# Fitting a minibinder to a bacterial ABM domain

The chemical problem at this site is that greasy and charged groups lie close together. Aromatic rings and valines sit among arginines, glutamates and histidines, so a binder must cover nonpolar surface while finding partners for the polar groups it buries. The target was a bacterial ABM domain-containing protein, and the binder a 91-residue minibinder. All structures and changes in binding described here came from computation, not measurement.

Target sequence: MITEHALLPVIPGREEDFEAAFAQARHIIASMPGFLAMSLSRSIESPQTYLLLVEWESLEDHTVGFRGSPGYQQWRSTLHRFYEPFPVVEHFETVSAAPKAAS

Starting binder: LQREYEALQRKFARLQKEVAAYGGNLPQKAKSEFNRAFDDLDGEVFEVQEAAEARIKKKPSKEDEALLAALKALMLAILLYTSATPGLHYI

Folding the sequences together gives this model.
């Protein structure tokens, strides 16, 4: 399992438009082979900055599968105009996790 | 469309050369700038590819089909290059 991580610096003043665009586009990535989960979080300290986390079965499911898919062009055309500077993406392997205990 | 394709090939080659000049160690600012440049290139190639597909749909021609194949190969080359270069993975 691979975590895709990106801090998304959204052009100031475009935050609500970005959130609406993301809500419209999220089904594209969520339909991809190897997709497991996703969250988009807004930074409390820097409200123009968002954190995108995507869980994939493998690195190549993101870097080749999604990136090379027909839906990717719609994803990029919908979302990438909102970022300045352009995001840097990193990938992580989970080493430790602790879910909330079932109650 | 052929002239646009050839210009995009040259842009891709130029970007690869610029990345190589860093010797495999890209600063964060350079990663951001290259990610934007490759994102722009991806979109430009896609636009020309769509234009070629539209022309073929209206009137098939061997020249336009060869051009479409070249554009698809260029798109794949960009994908493989950026996916194999860890500092150039993008959203």
């Amino acid at each position: 399992m691979i975590t895709e991580h990106a801090l998304l610096p959204v052009i100031p003043g475009r935050e609500e438009d970005f959130e609406a665009a993301f809500a419209q586009a999220r089904h594209i990535i969520a339909s991809m082979p190897g997709f497991l989960a996703m969250s988009l979080s807004r930074s409390i300290e820097s409200p123009q900055t968002y954190l995108l986390l995507v869980e994939w079965e493998s690195l190549e499911d993101h870097t080749v599968g999604f990136r090379g898919s027909p839906g990717y062009q719609q994803w990029r055309s919908t979302l990438h105009r909102f970022y300045e500077p352009f995001p840097v993406v990193e990938h992580f392997e989970t080493v430790s996790a602790a879910p909330k205990a079932a109650s | 469309l052929q002239r646009e394709y050839e210009a995009l090939q040259r842009k891709f080659a130029r970007l690869q050369k610029e990345v190589a000049a860093y010797g495999g160690n890209l600063p964060q600012k350079a990663k951001s700038e290259f990610n934007r440049a490759f994102d722009d290139l991806d979109g430009e190639v896609f636009e020309v590819q769509e234009a070629a597909e539209a022309r073929i749909k209206k009137k098939p021609s061997k020249e336009d089909e060869a051009l479409l194949a070249a554009l698809k190969a260029l798109m794949l080359a960009i994908l493989l290059y950026t996916s194999a270069t860890p500092g150039l993975h993008y959203i």

Each variant was built on the best design so far and compared with it, and mutations were carried forward only where stated. Mutations always refer to the binder.

## The second helix and the target's loop

Consider N35F, which tended to worsen predicted binding. The binder's N35 had rested against target F86 and hydrogen-bonded to the backbone of P87. Phenylalanine touched F86, P87 and V88 but could not make that bond, and the binder's terminal I91 lost its backbone bond to target H80. Extra nonpolar contact apparently did not compensate.

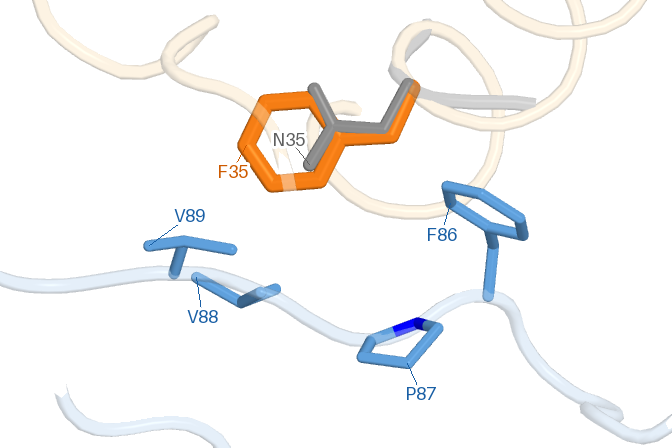
N35F near target F86, P87 and V88, with the old side chain gray, the new one orange and the target's residues blue. These views use one predicted model apiece and draw its polar contacts as dashes; the text counts only contacts that most of the models share.

Modeling suggested that, with N35E/R36K, the binder lost affinity. Both new side chains still touched target F86, but position 35 lost its bond to P87, and position 36 lost both a salt bridge to target E84 and a hydrogen bond to the Y83 backbone. Either mutation could have been responsible.

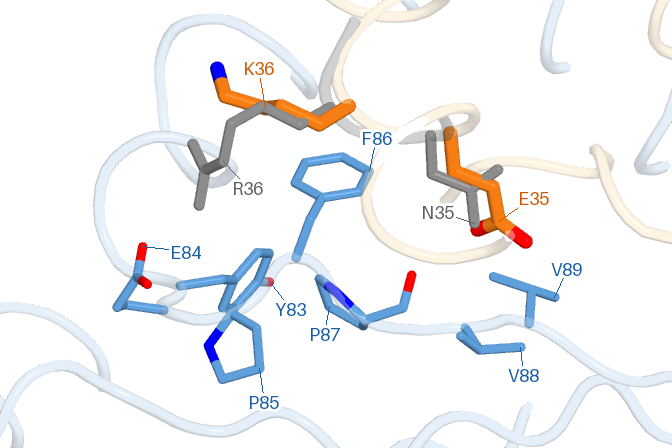
N35E/R36K beside the target loop from Y83 to V89.

## The helical faces

L79F was predicted to weaken binding. On the binder's third helix, leucine had lain against target V64, R67 and G68. Phenylalanine kept V64 and R67 but lost G68, perhaps because a rigid ring fitted this surface less well.

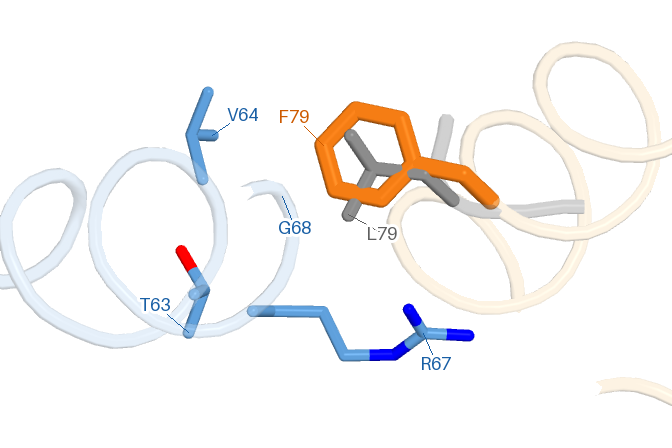
L79F facing target V64, R67 and G68.

For F46M, on the second helix, the computed consequence was little difference. Methionine leaned on target Q73 as phenylalanine had, suggesting that this contact did not require a ring.

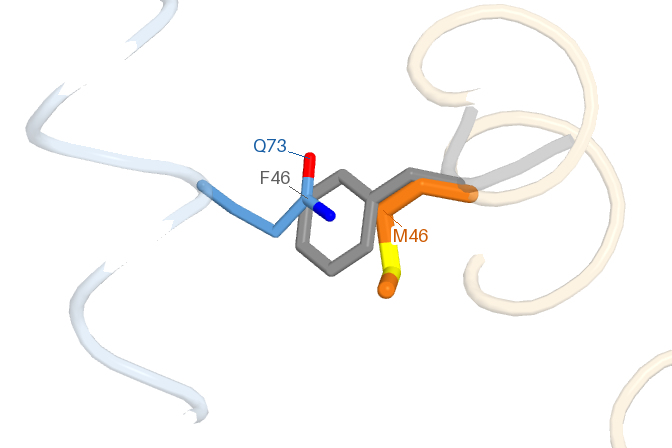
F46M next to target Q73.

## The C-terminus and the helix contacts

The sequence containing I91R was predicted to bind more loosely. The binder's terminal isoleucine had nestled against target L8, L52 and H80, its backbone bonding to Y72 and H80. Arginine formed a salt bridge with target E4 and touched L52, F66 and W75, but gave up L8 and the Y72 bond. Placing a long, charged group among nonpolar residues may have cost more than the bridge returned.

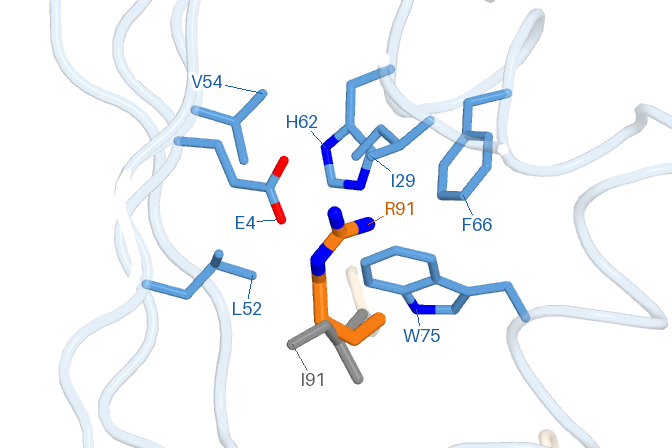
I91R among target E4, L52, F66 and W75.

Next came S32D/R36Q, which sharply worsened predicted binding. On the second helix, S32 had bonded to the backbone of target F86, while R36 had held Y83, E84 and F86. The variant could not be placed reliably on the target, so its contacts are unknown. Removing a positive charge and adding a negative one near target E84 may have contributed.

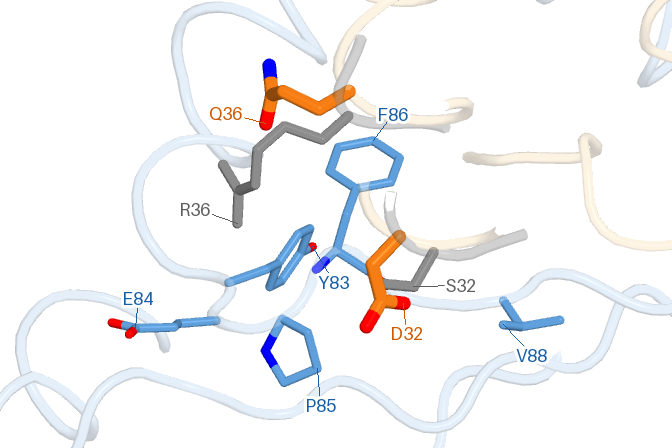
S32D/R36Q beside target Y83, E84, P85 and F86.

With S32D/I91T, the modeled binder lost affinity. Aspartate touched target P85 but lacked serine's bond to the F86 backbone. Threonine exchanged isoleucine's nonpolar contacts for contact with target V89 and hydrogen bonds to E4 and H62, and lost the backbone bond to Y72. The two effects could not be separated.

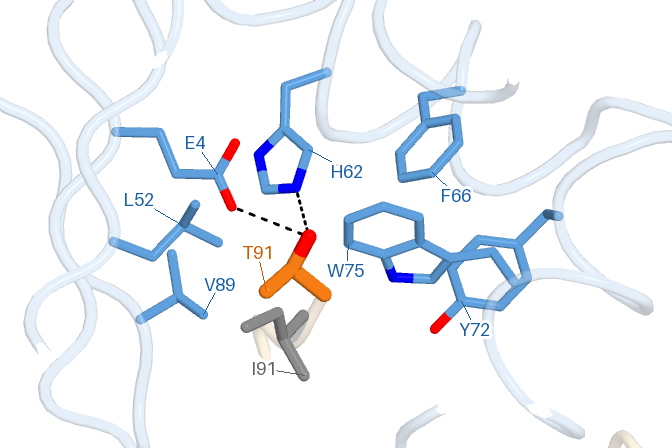
I91T near target E4, H62 and V89.

D40E/S83T had essentially no effect on predicted binding. On the second helix, D40 had lacked a steady partner, and glutamate only grazed target R76. On the third, S83 had touched target T63, and threonine hydrogen-bonded to that residue's backbone.

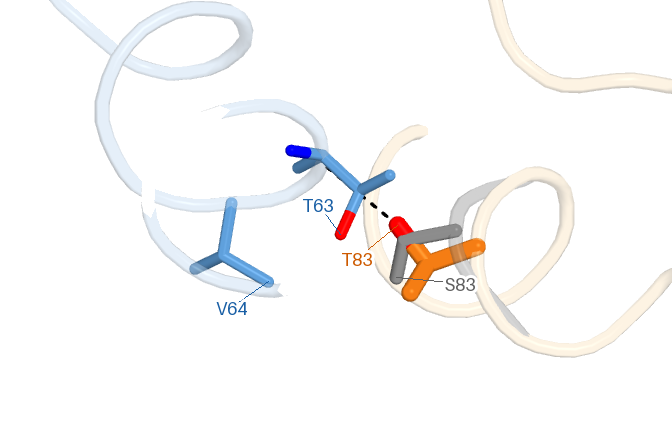
S83T opposite target T63 and V64.

The computed result of I91M was roughly unchanged binding. Methionine kept isoleucine's contacts with target L8 and L52 and its backbone bonds, and reached Y83, P87 and V89. The binder's T82 also gained a bond to target R67. These additions brought no clear benefit, a reminder that more contacts need not mean a better design.

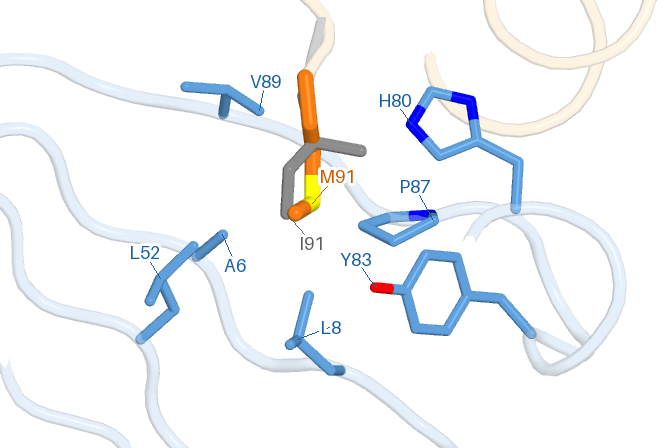
I91M among target L8, L52, Y83, P87 and V89.

## Around the target's R67 and T63

The sequence containing R36Q/D42K was predicted to bind far more loosely. On the second helix, D42 had formed a salt bridge with target R67 and a hydrogen bond with Q73. No trustworthy arrangement of the complex emerged. Lysine probably faced repulsion from the target's arginines, but R36Q also removed the charge that paired with target E84, so neither mutation could be blamed alone.

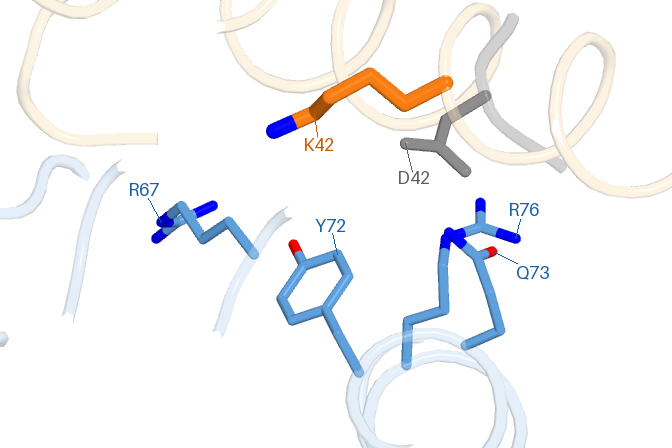
D42K near target R67, Y72, Q73 and R76.

Consider S83H, which tended to improve predicted binding. Serine had touched only target T63, whereas histidine hydrogen-bonded to T63 and lay against E60 and V64 as well. The binder's Y90 also gained a backbone bond to target H62. A ring that could both cover surface and hydrogen-bond seemed to suit this partly polar patch, and the variant became the best design so far.

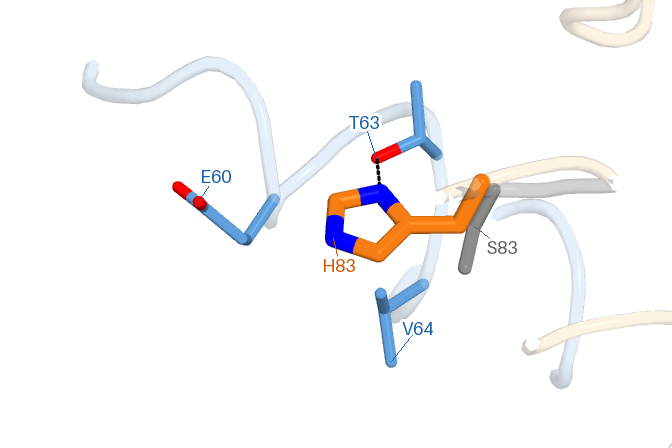
S83H against target E60, T63 and V64.

Modeling suggested that D42Q/H83S lowered affinity. Glutamine traded aspartate's salt bridges with target R67 and R76, and its bond to Q73, for a bond to the R67 backbone and contact with Y72. Serine at 83 still bonded to target T63 but no longer covered E60 or V64. Undoing the previous gain plausibly explained the loss, leaving glutamine's own effect uncertain.

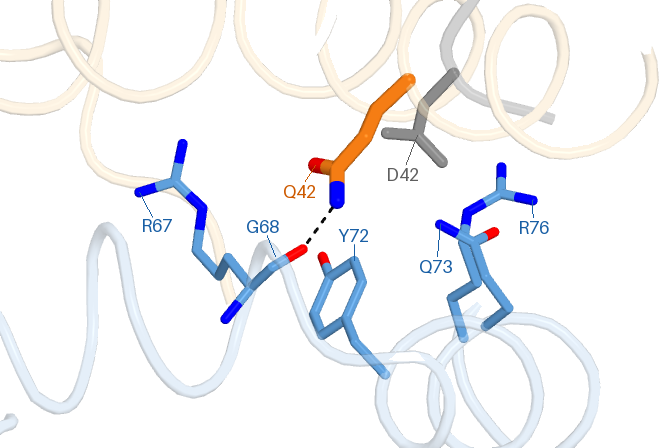
D42Q among target R67, Y72, Q73 and R76.

## The terminal loop and its neighbors

I91S was predicted to improve binding. In the best design so far, isoleucine had touched target L8, H80, F86 and V89. Serine instead hydrogen-bonded to E4 and H62, while its backbone bonded to Y72, W75 and H80. The binder's H89 also formed a backbone-to-backbone bond with target V89. A small hydroxyl apparently satisfied these polar groups without arginine's bulk. Threonine had reached E4 and H62 too, but had been tested only alongside S32D. I91S was carried forward with S83H.

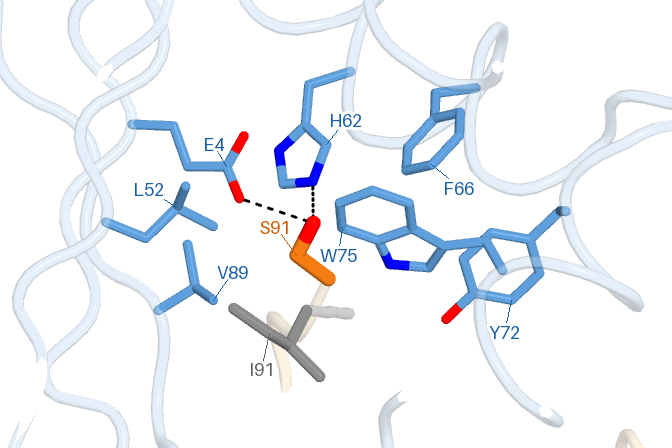
I91S near target E4, H62, Y72 and W75.

For H83M/H89Q, the computed consequence was a large loss. Methionine at 83 retained only a contact with target T63, without the hydrogen bond. In the binder's terminal loop, H89 had touched target T63, V89 and H91 and bonded to H91; glutamine kept only the interactions with V89. Both histidines went at once, so their shares of the loss were unresolved.

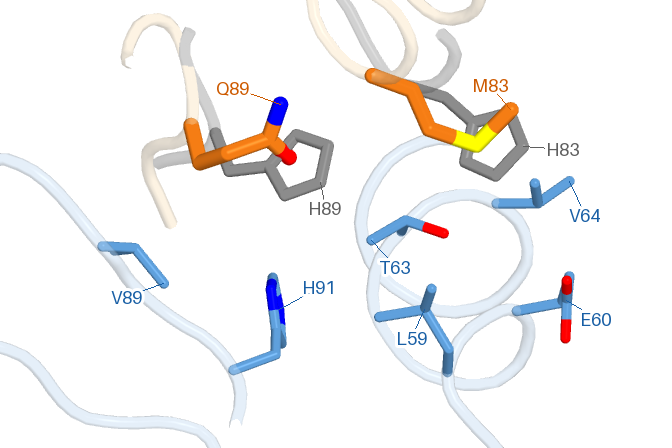
H83M/H89Q near target E60, T63, V64, V89 and H91.

The sequence containing D42Q/L79V was predicted to bind more tightly. Glutamine gave up aspartate's salt bridge to target R67 and bond to Q73, but hydrogen-bonded to both the side chain and backbone of R67 and touched Y72. Valine preserved leucine's contacts with target V64, R67 and G68. Nearby, the binder's D39 gained a bond to target Y72, and its D40 a salt bridge to R76, as in the earlier D42Q variant. This reorganized polar network may have helped, but neither mutation was tested alone. Both joined the best design so far.

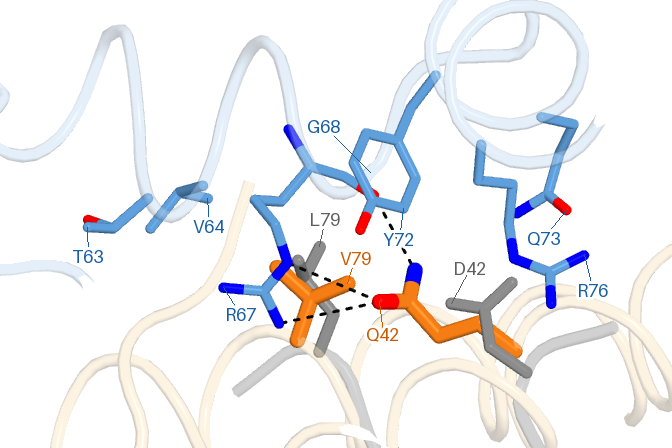
D42Q/L79V facing target V64, R67, G68, Y72 and Q73.

Then came H83F/H89I, which greatly worsened predicted binding. Phenylalanine still covered target L59, E60 and T63 but lost V64 and the hydrogen bond to T63. Isoleucine stayed against target V89 and H91 but lost T63 and the hydrogen bond to H91. As with H83M/H89Q, the result suggested that at least one histidine contributed more than bulk.

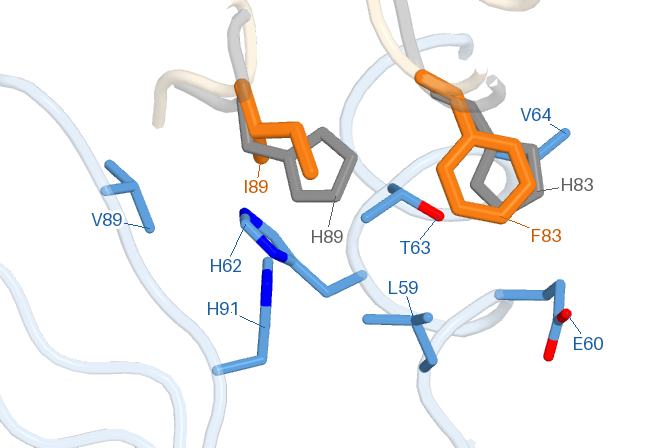
H83F/H89I near target L59, E60, T63, V89 and H91.

## The edge of the target's loop

With S32N, the modeled binder retained about the same affinity. Asparagine preserved serine's hydrogen bond to the backbone of target F86 and added contact with P85. Unlike aspartate, it could still donate that bond, which probably explained why it was tolerated.

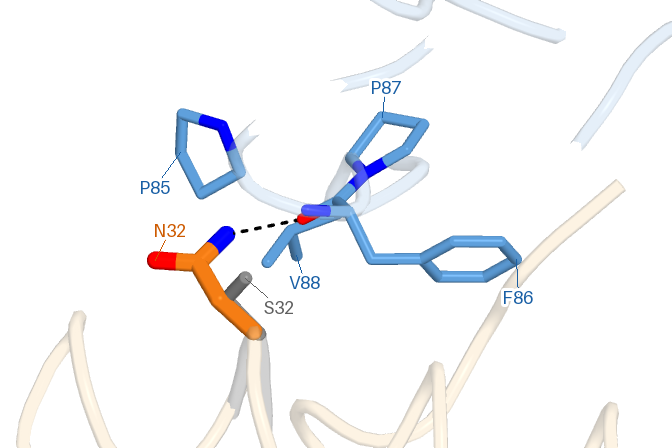
S32N beside target P85 and F86.

## The whole interface

The best design overall carried D42Q/L79V/S83H/I91S. It was predicted to bind far better than the starting binder, with a confidently modeled interface.

Final binder: LQREYEALQRKFARLQKEVAAYGGNLPQKAKSEFNRAFDDLQGEVFEVQEAAEARIKKKPSKEDEALLAALKALMLAIVLYTHATPGLHYS

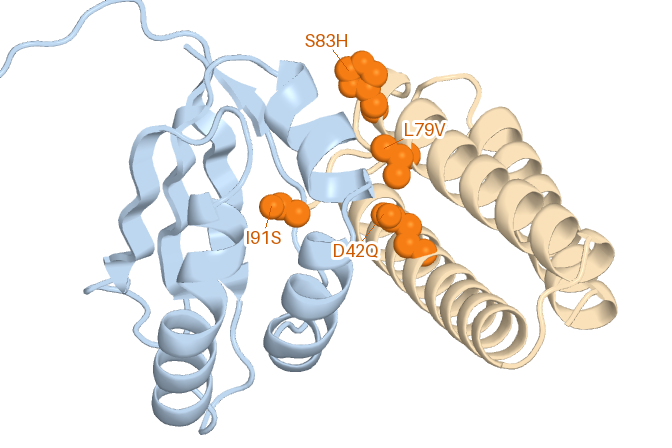
The final complex, with the target pale blue, the binder pale orange and side chains that differ from the start as orange spheres.

Along the target's loop, the predictions favored hydrogen-bond donors for the exposed backbone: serine or asparagine at binder position 32, asparagine at 35 and arginine at 36, which also paired with target E84. Around target R67, Y72 and R76, they favored glutamine at 42 combined with a compact valine at 79. The binder's D39, D40 and Y90 also contacted this region, although D39 and Y90 were never varied. Position 46 accepted phenylalanine or methionine.

Near target T63 and H91, the predictions favored histidines at binder positions 83 and 89, where they supplied both surface contact and hydrogen bonds. At the C-terminus, they preferred a small serine reaching target E4 and H62 over larger nonpolar residues.

They disfavored phenylalanine at 35 or 79 and arginine at 91. Combinations that removed R36, replaced both histidines, or introduced aspartate at 32 or lysine at 42 also fared poorly, though the individual costs remained uncertain.